The target was a peptidase M56 domain-containing protein from Weeksellaceae, possibly a single domain of it.

Target sequence: MIIIWQWLLKNTKISGITLYPFILLRSPELRRNRILLNHEKIHLRQQLELLIVLFYVWYILEYLYWYLRLGNAHRAYQSISFEREAFSYEHDFNYLRKRKIWGFRKFIGKQAGA

Starting nanobody binder, numbered sequentially along its chain: DVQLVESGGGLVQPGGSLRLSCAASGFTSDISSLSWFRQAPGKEREFIGAITLYVDETYYADSEKGRFTISRDNSKNTLYLQMNSLRPEDTAVYYCAARRFSFHYYDYFYGYWGQGTLVTVSS

Folding the sequences together gives this model.
């Protein structure tokens, strides 16, 4: 489900965010960005598989783990397994058809770049 | 910042082959994927294909199947475009672009671009 929620997102730098079962977009024209939508649909699947609450707990724990190891908020974000999955497959519009359950798990424990 | 430098362009006869390179330098950990585009004179920039850096999977535009191959050298952070069976309509400036690994400013989807390398296919 795609919702345009401009008042919530307009003062942020975020173009879209996934809150199961919804994808929230900053503006209506973003509905035509197929790669952005596929990226957020991957997050929908992740949230469903982890019963939503477990997704957020896992996300926060991974973020804290990498932040403590790397000392850098940006690199901690880049190392989160959910984000690495989404960015790795956002160009593949058939990915969700062939994705195995918990597809993010192959990215767990892997640091972004050097 | 990330810097992208294309090379390998030039003049080639129809039916020939050419391999383009794109060297990525700087904070390359900021990049989630690298892409090839081209722009023929008087036309809009056209997507050719992309490779994702983390899983090394390639994706091609529906219109560009069979003649072009995208690959990457992980040790050199270098993107390649192998072009075979070249035709005069492939004459264009070829660009390398990088998708930024970041949640902000999705409207600036390709945050980094090279200067381009000219490919001319002519008798």
């Amino acid at each position: 489900m795609i919702i345009i929620w401009q008042w919530l997102l307009k003062n942020t730098k975020i173009s879209g965010i996934t809150l199961y079962p919804f994808i929230l977009l900053r503006s209506p024209e973003l509905r035509r960005n197929r790669i952005l939508l596929n990226h957020e649909k991957i997050h929908l699947r992740q949230q469903l598989e982890l019963l939503i609450v477990l997704f957020y707990v896992w996300y926060i724990l991974e973020y804290l783990y990498w932040y403590l190891r790397l000392g850098n908020a940006h690199r901690a974000y880049q190392s989160i397994s959910f984000e690495r999955e989404a960015f790795s497959y956002e160009h593949d519009f058939n990915y969700l058809r062939k994705r195995k359950i918990w597809g993010f798990r192959k990215f767990i424990g892997k640091q972004a770049g050097a | 910042d990330v810097q992208l430098v294309e090379s390998g362009g030039g003049l080639v006869q129809p039916g020939g082959s050419l391999r383009l390179s794109c060297a990525a330098s700087g904070f390359t950990s900021d990049i989630s994927s690298l892409s090839w585009f081209r722009q023929a004179p008087g036309k809009e920039r056209e997507f050719i294909g992309a490779i994702t850096l983390y899983v090394d999977e390639t994706y091609y535009a529906d219109s560009e199947k069979g003649r072009f191959t995208i690959s990457r050298d992980n040790s050199k952070n270098t993107l390649y475009l192998q072009m075979n069976s070249l035709r005069p309509e492939d004459t264009a400036v070829y660009y390398c672009a990088a998708r930024r690994f970041s949640f902000h400013y999705y409207d600036y989807f390709y945050g980094y671009w090279g200067q381009g390398t000219l490919v001319t296919v002519s008798s």

Every structure and outcome here came from computation, with nothing measured in an assay.

## Design 1: Y59->K

In the binder's CDR2, Y59 rested against target H91 and D92. The mutation Y59->K was disfavored by the calculation, and the starting design remained the incumbent. The variant could not be placed reliably on the target. Lysine might have paired with D92, but that possibility apparently did not compensate for the lost packing.

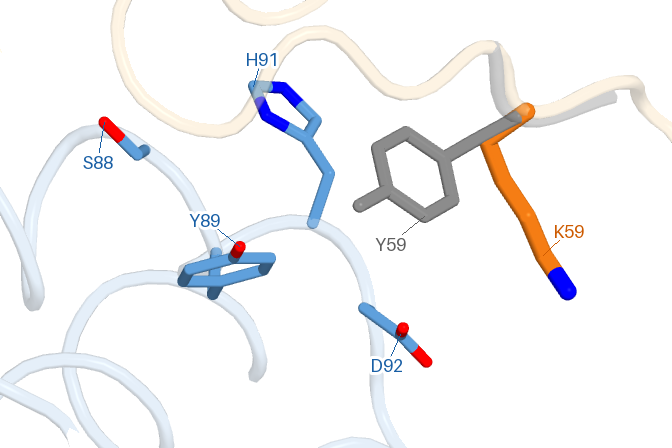
Y59->K overlaid on the earlier pose near target H91 and D92, with the old side chain gray, the new one orange and target residues blue. Throughout, dashed lines are the polar contacts of just the one model drawn; the text follows the consensus of the predictions, so the two can differ.

## Design 2: Y106->N

Y106->N put a small amide in place of a CDR3 ring that only grazed target S15. It was predicted to be neutral and was not kept. The asparagine made no consistent contact, suggesting that the ring had contributed little.

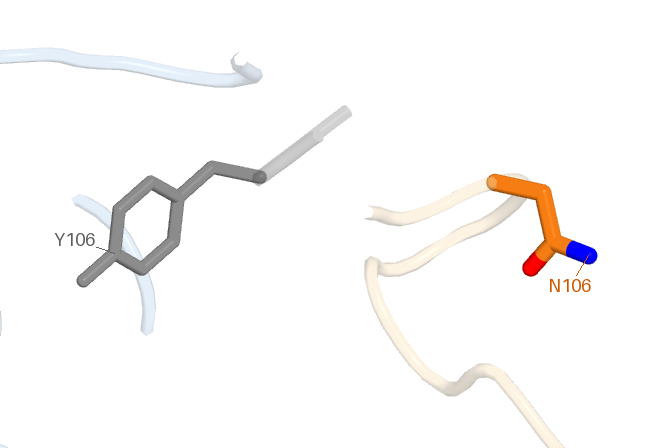
Y106->N with the old binder overlaid on the new pose, and no target residue close enough to draw.

## Design 3: T52->H and D107->Q

T52->H enlarged a CDR2 residue lying against target S88, while D107->Q removed a CDR3 charge with no regular target partner. The pair came out behind in the prediction, and no dependable binding geometry emerged. Histidine may have crowded S88, but the two effects could not be separated.

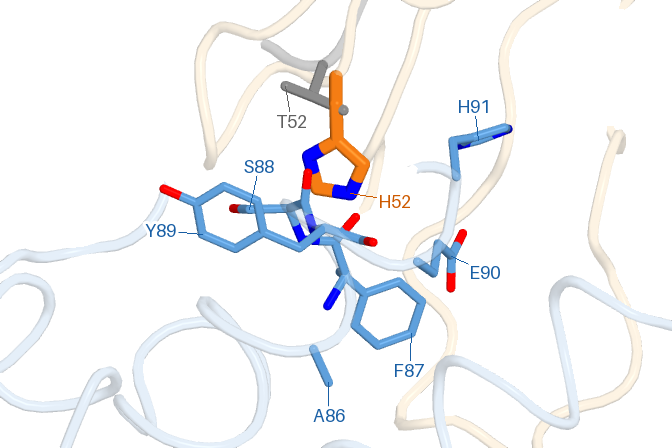
T52->H overlaid on the earlier pose, beside target F87, S88 and H91.

## Design 4: R99->E

R99 in CDR3 lay against target F87 and formed a salt bridge with target E90. Reversing its charge with R99->E gave a predicted loss. The binder's position became uncertain, plausibly because an attractive charge pair had become two neighboring acids.

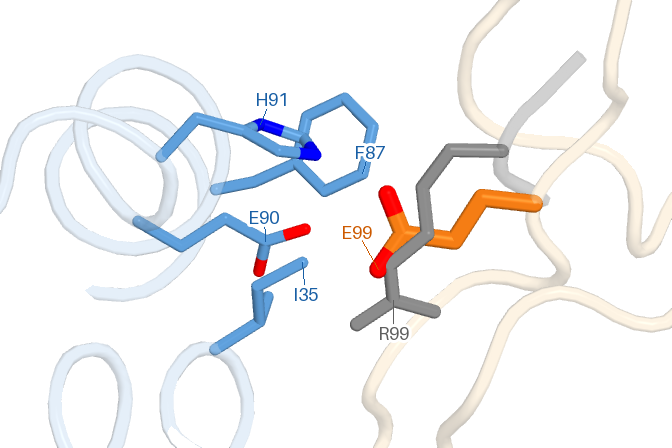
R99->E with target I35, F87, E90 and H91.

## Design 5: Y59->L and Y110->L

Two binder tyrosines became leucines: Y59, which contacted target H91 and D92, and Y110 in CDR3, which brushed target I35 and H91. The calculation disfavored the combination and gave no trustworthy pose. Either mutation, or both, could have disturbed the packing around H91.

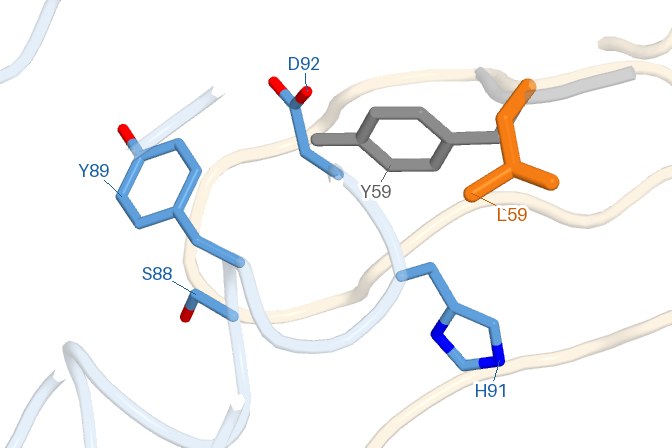
Y59->L overlaid on the earlier pose, near target H91 and D92.

## Design 6: Y110->Q

Y110->Q changed only the binder tyrosine that lightly touched target I35 and H91. It was predicted to be deleterious, leaving the complex poorly defined. Such faint contacts did not readily explain the loss, though the ring may have supported the shape of CDR3.

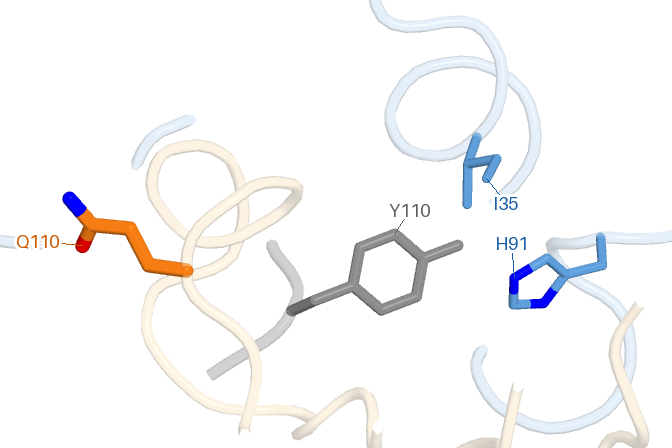
Y110->Q overlaid on the earlier pose, with target I35 and H91.

## Design 7: T52->Y

T52->Y introduced an aromatic ring where the binder's threonine met target S88. This design fell behind the incumbent in the prediction and had no reliable placement. Together with the histidine variant, it suggested that there was little room at this position.

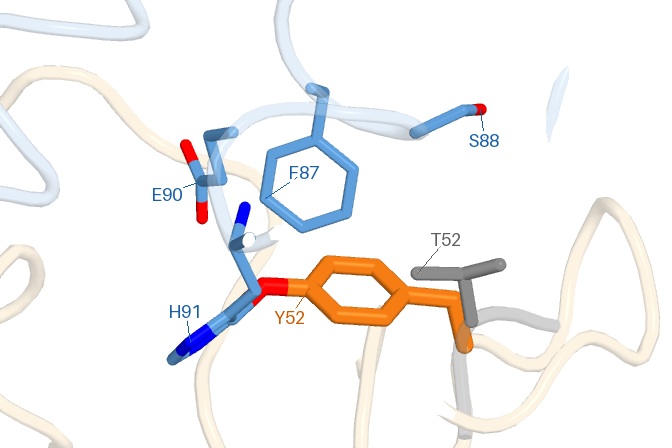
T52->Y with target F87, S88, E90 and H91.

## Design 8: Y54->L

Y54 in CDR2 leaned on target R84 and F107. Y54->L produced a predicted gain, and this design became the incumbent. Leucine retained the R84 contact and touched target S88 instead of F107. The smaller nonpolar side chain probably fitted more closely against the helix bearing R84 and S88, which lay about one turn apart.

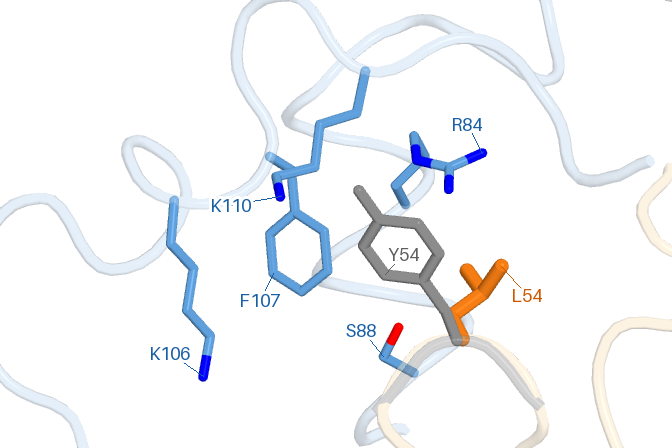
Y54->L with target R84, S88 and F107.

## Design 9: R99->N

R99->N replaced the binder arginine that engaged target F87 and E90 with a short, neutral residue. The predicted loss against the new incumbent was large, and no convincing pose remained. Since a neutral replacement also fared badly, repulsion alone could not account for the sensitivity here. Arginine's reach and positive charge probably both mattered.

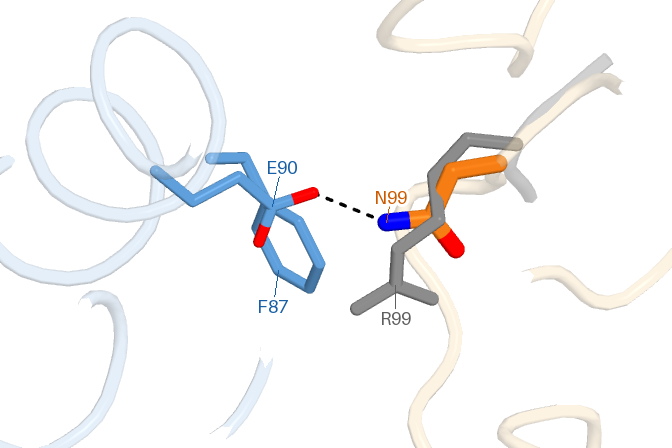
R99->N beside target F87 and E90.

## Design 10: T52->S

In the incumbent, binder T52 touched target S88 and hydrogen-bonded to its backbone. T52->S came out ahead in the prediction and was carried forward with L54.

Serine preserved both interactions. Elsewhere, binder F47 gained contact with target F93, and binder L54 with target F87. Removing threonine's methyl group while keeping its hydroxyl may have let the surfaces settle closer, consistent with the losses in designs with bulkier residues here.

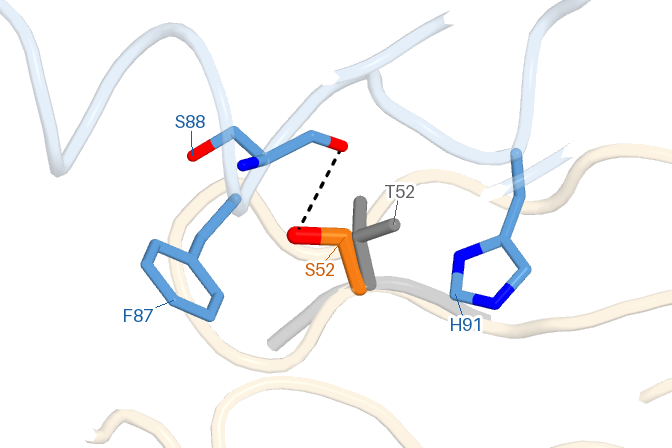
T52->S with target F87, S88 and H91.

## Design 11: Y105->D

Y105 in CDR3 used its backbone to hydrogen-bond with target S15 and with the backbone of target K13. Y105->D left the prediction essentially unchanged, so the incumbent stayed. Aspartate kept only the K13 bond, a main-chain interaction that apparently needed no aromatic ring.

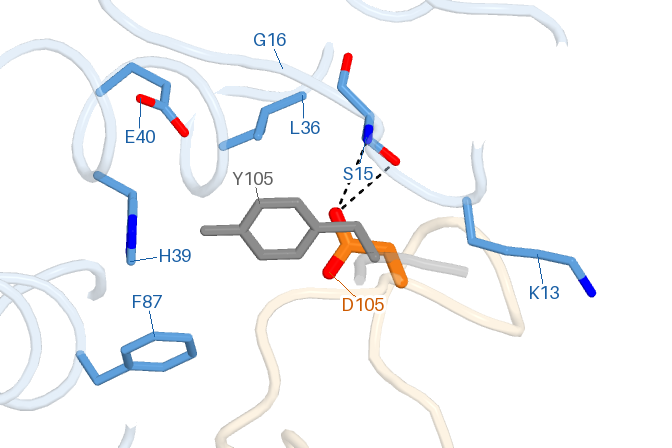
Y105->D near target K13, S15 and G16.

## Design 12: H104->R

H104->R lengthened a CDR3 residue that made glancing contact with target K13 and I14. The calculation rated it level with the incumbent, and it was set aside. Arginine packed against K13, but any benefit may have been offset by bringing two positive charges together.

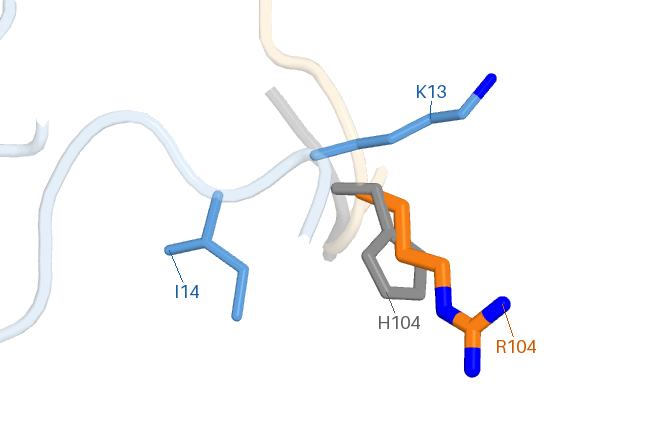
H104->R beside target K13 and I14.

## Design 13: Y59->V

Y59->V shrank the binder side chain covering target H91 and D92. It was predicted to be neutral and was not retained. Valine held both contacts, while binder Y105 gained contact with target R26 and binder F47 lost target F93. A compact nonpolar residue thus seemed adequate where lysine had not been, although the two were tried in different backgrounds.

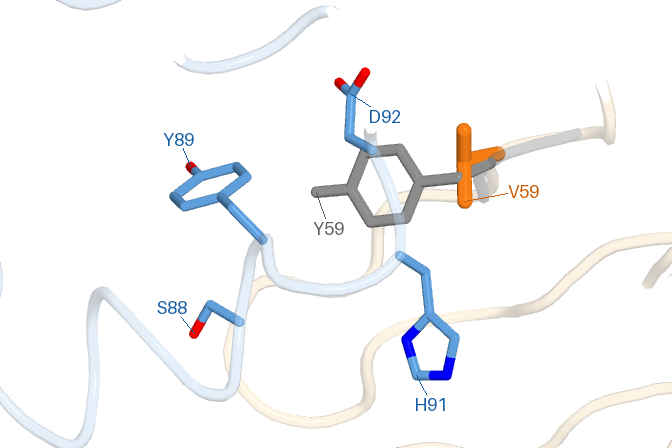
Y59->V with target S88, Y89, H91 and D92.

## Design 14: F103->I

F103 in CDR3 sat against target I14 and Y77. F103->I was neither favored nor disfavored by the calculation, and phenylalanine stayed. Isoleucine reached only Y77, suggesting that nonpolar contact there was sufficient.

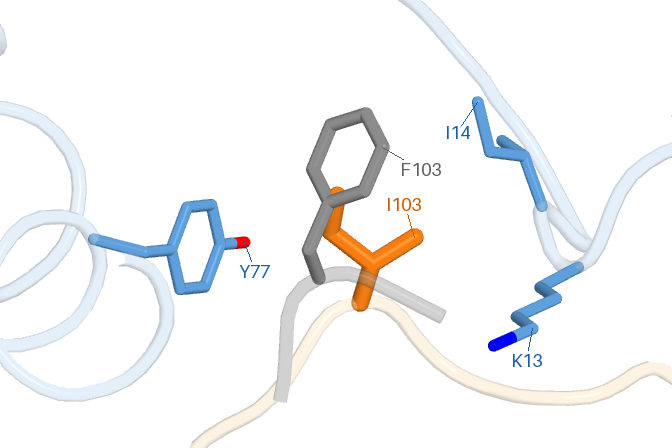
F103->I with target K13, I14 and Y77.

## Design 15: Y105->K

Y105->K placed a positive charge at the binder position whose backbone bonded to target K13 and S15. The prediction showed no clear change, and the incumbent stood. Lysine lost those hydrogen bonds and merely skimmed K13, so this part of the interface appeared tolerant.

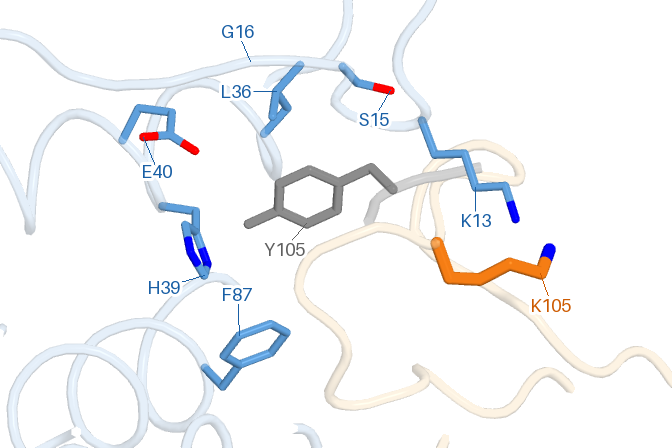
Y105->K near target K13, S15 and E40.

## Design 16: S33->A and Y105->D

S33->A removed a hydroxyl from a CDR1 residue in marginal contact with target E90 and H91. Alongside it, Y105->D again replaced the tyrosine whose backbone bonded to target K13 and S15. The pair was favored by the calculation, and both mutations were kept.

Binder A33 only grazed H91. Binder D105 retained the K13 backbone bond and hydrogen-bonded to both the backbone and side chain of S15. Framework F37 gained contact with target I35, while binder S52 lost its packing against target S88 but kept its hydrogen bond. Because Y105->D alone had been neutral, the gain appeared to require S33->A, by itself or together with the aspartate. Alanine's own contacts did not explain why.

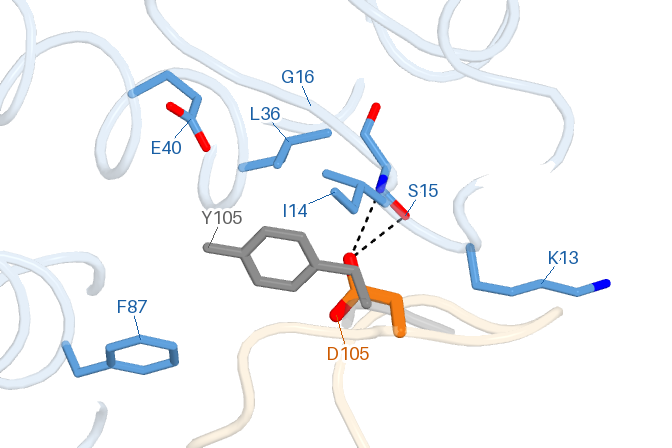
Y105->D with target K13, I14, S15 and G16.

## The final design and the target's preferences

Design 16 was the best overall. Carrying S33->A, T52->S, Y54->L and Y105->D, it came out far ahead of the start in the prediction.

Final sequence: DVQLVESGGGLVQPGGSLRLSCAASGFTSDISALSWFRQAPGKEREFIGAISLLVDETYYADSEKGRFTISRDNSKNTLYLQMNSLRPEDTAVYYCAARRFSFHDYDYFYGYWGQGTLVTVSS

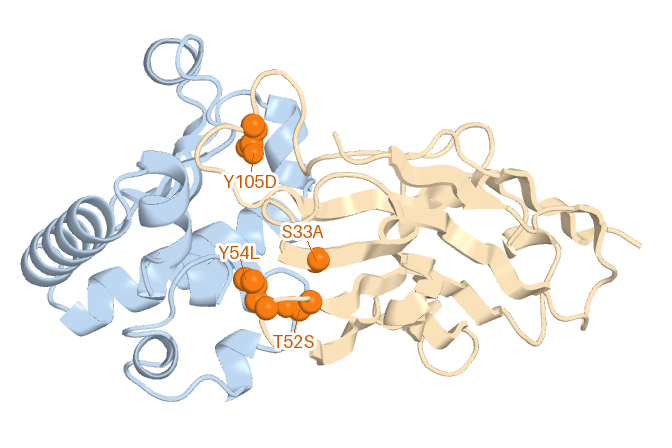
The final complex, with the target pale blue, the binder pale orange and side chains differing from the start as orange spheres.

The modelled interface centered on target residues 83 to 93. Binder F101 lay among target Y77, Q78, E83, R84 and F87, while binder V55 met target S88, Y89 and F107. Binder F37, F47 and F109 gathered around target I35. Binder D30 hydrogen-bonded to target H74 and Q78, and binder E44 formed a salt bridge with target R32. None of these binder positions was varied, so their importance rested on contacts alone.

Among the binder positions tested, the predictions favored a long, positive arginine at 99 facing target E90, a small hydroxyl-bearing serine at 52, and leucine at 54 against the target helix. They also favored keeping tyrosine at 110 and pairing alanine at 33 with aspartate at 105. Position 59 accepted tyrosine or valine, and positions 103 to 106 tolerated each single mutation tried. The predictions argued against an acidic or short neutral residue at 99, bulk at 52, lysine at 59 and glutamine at 110.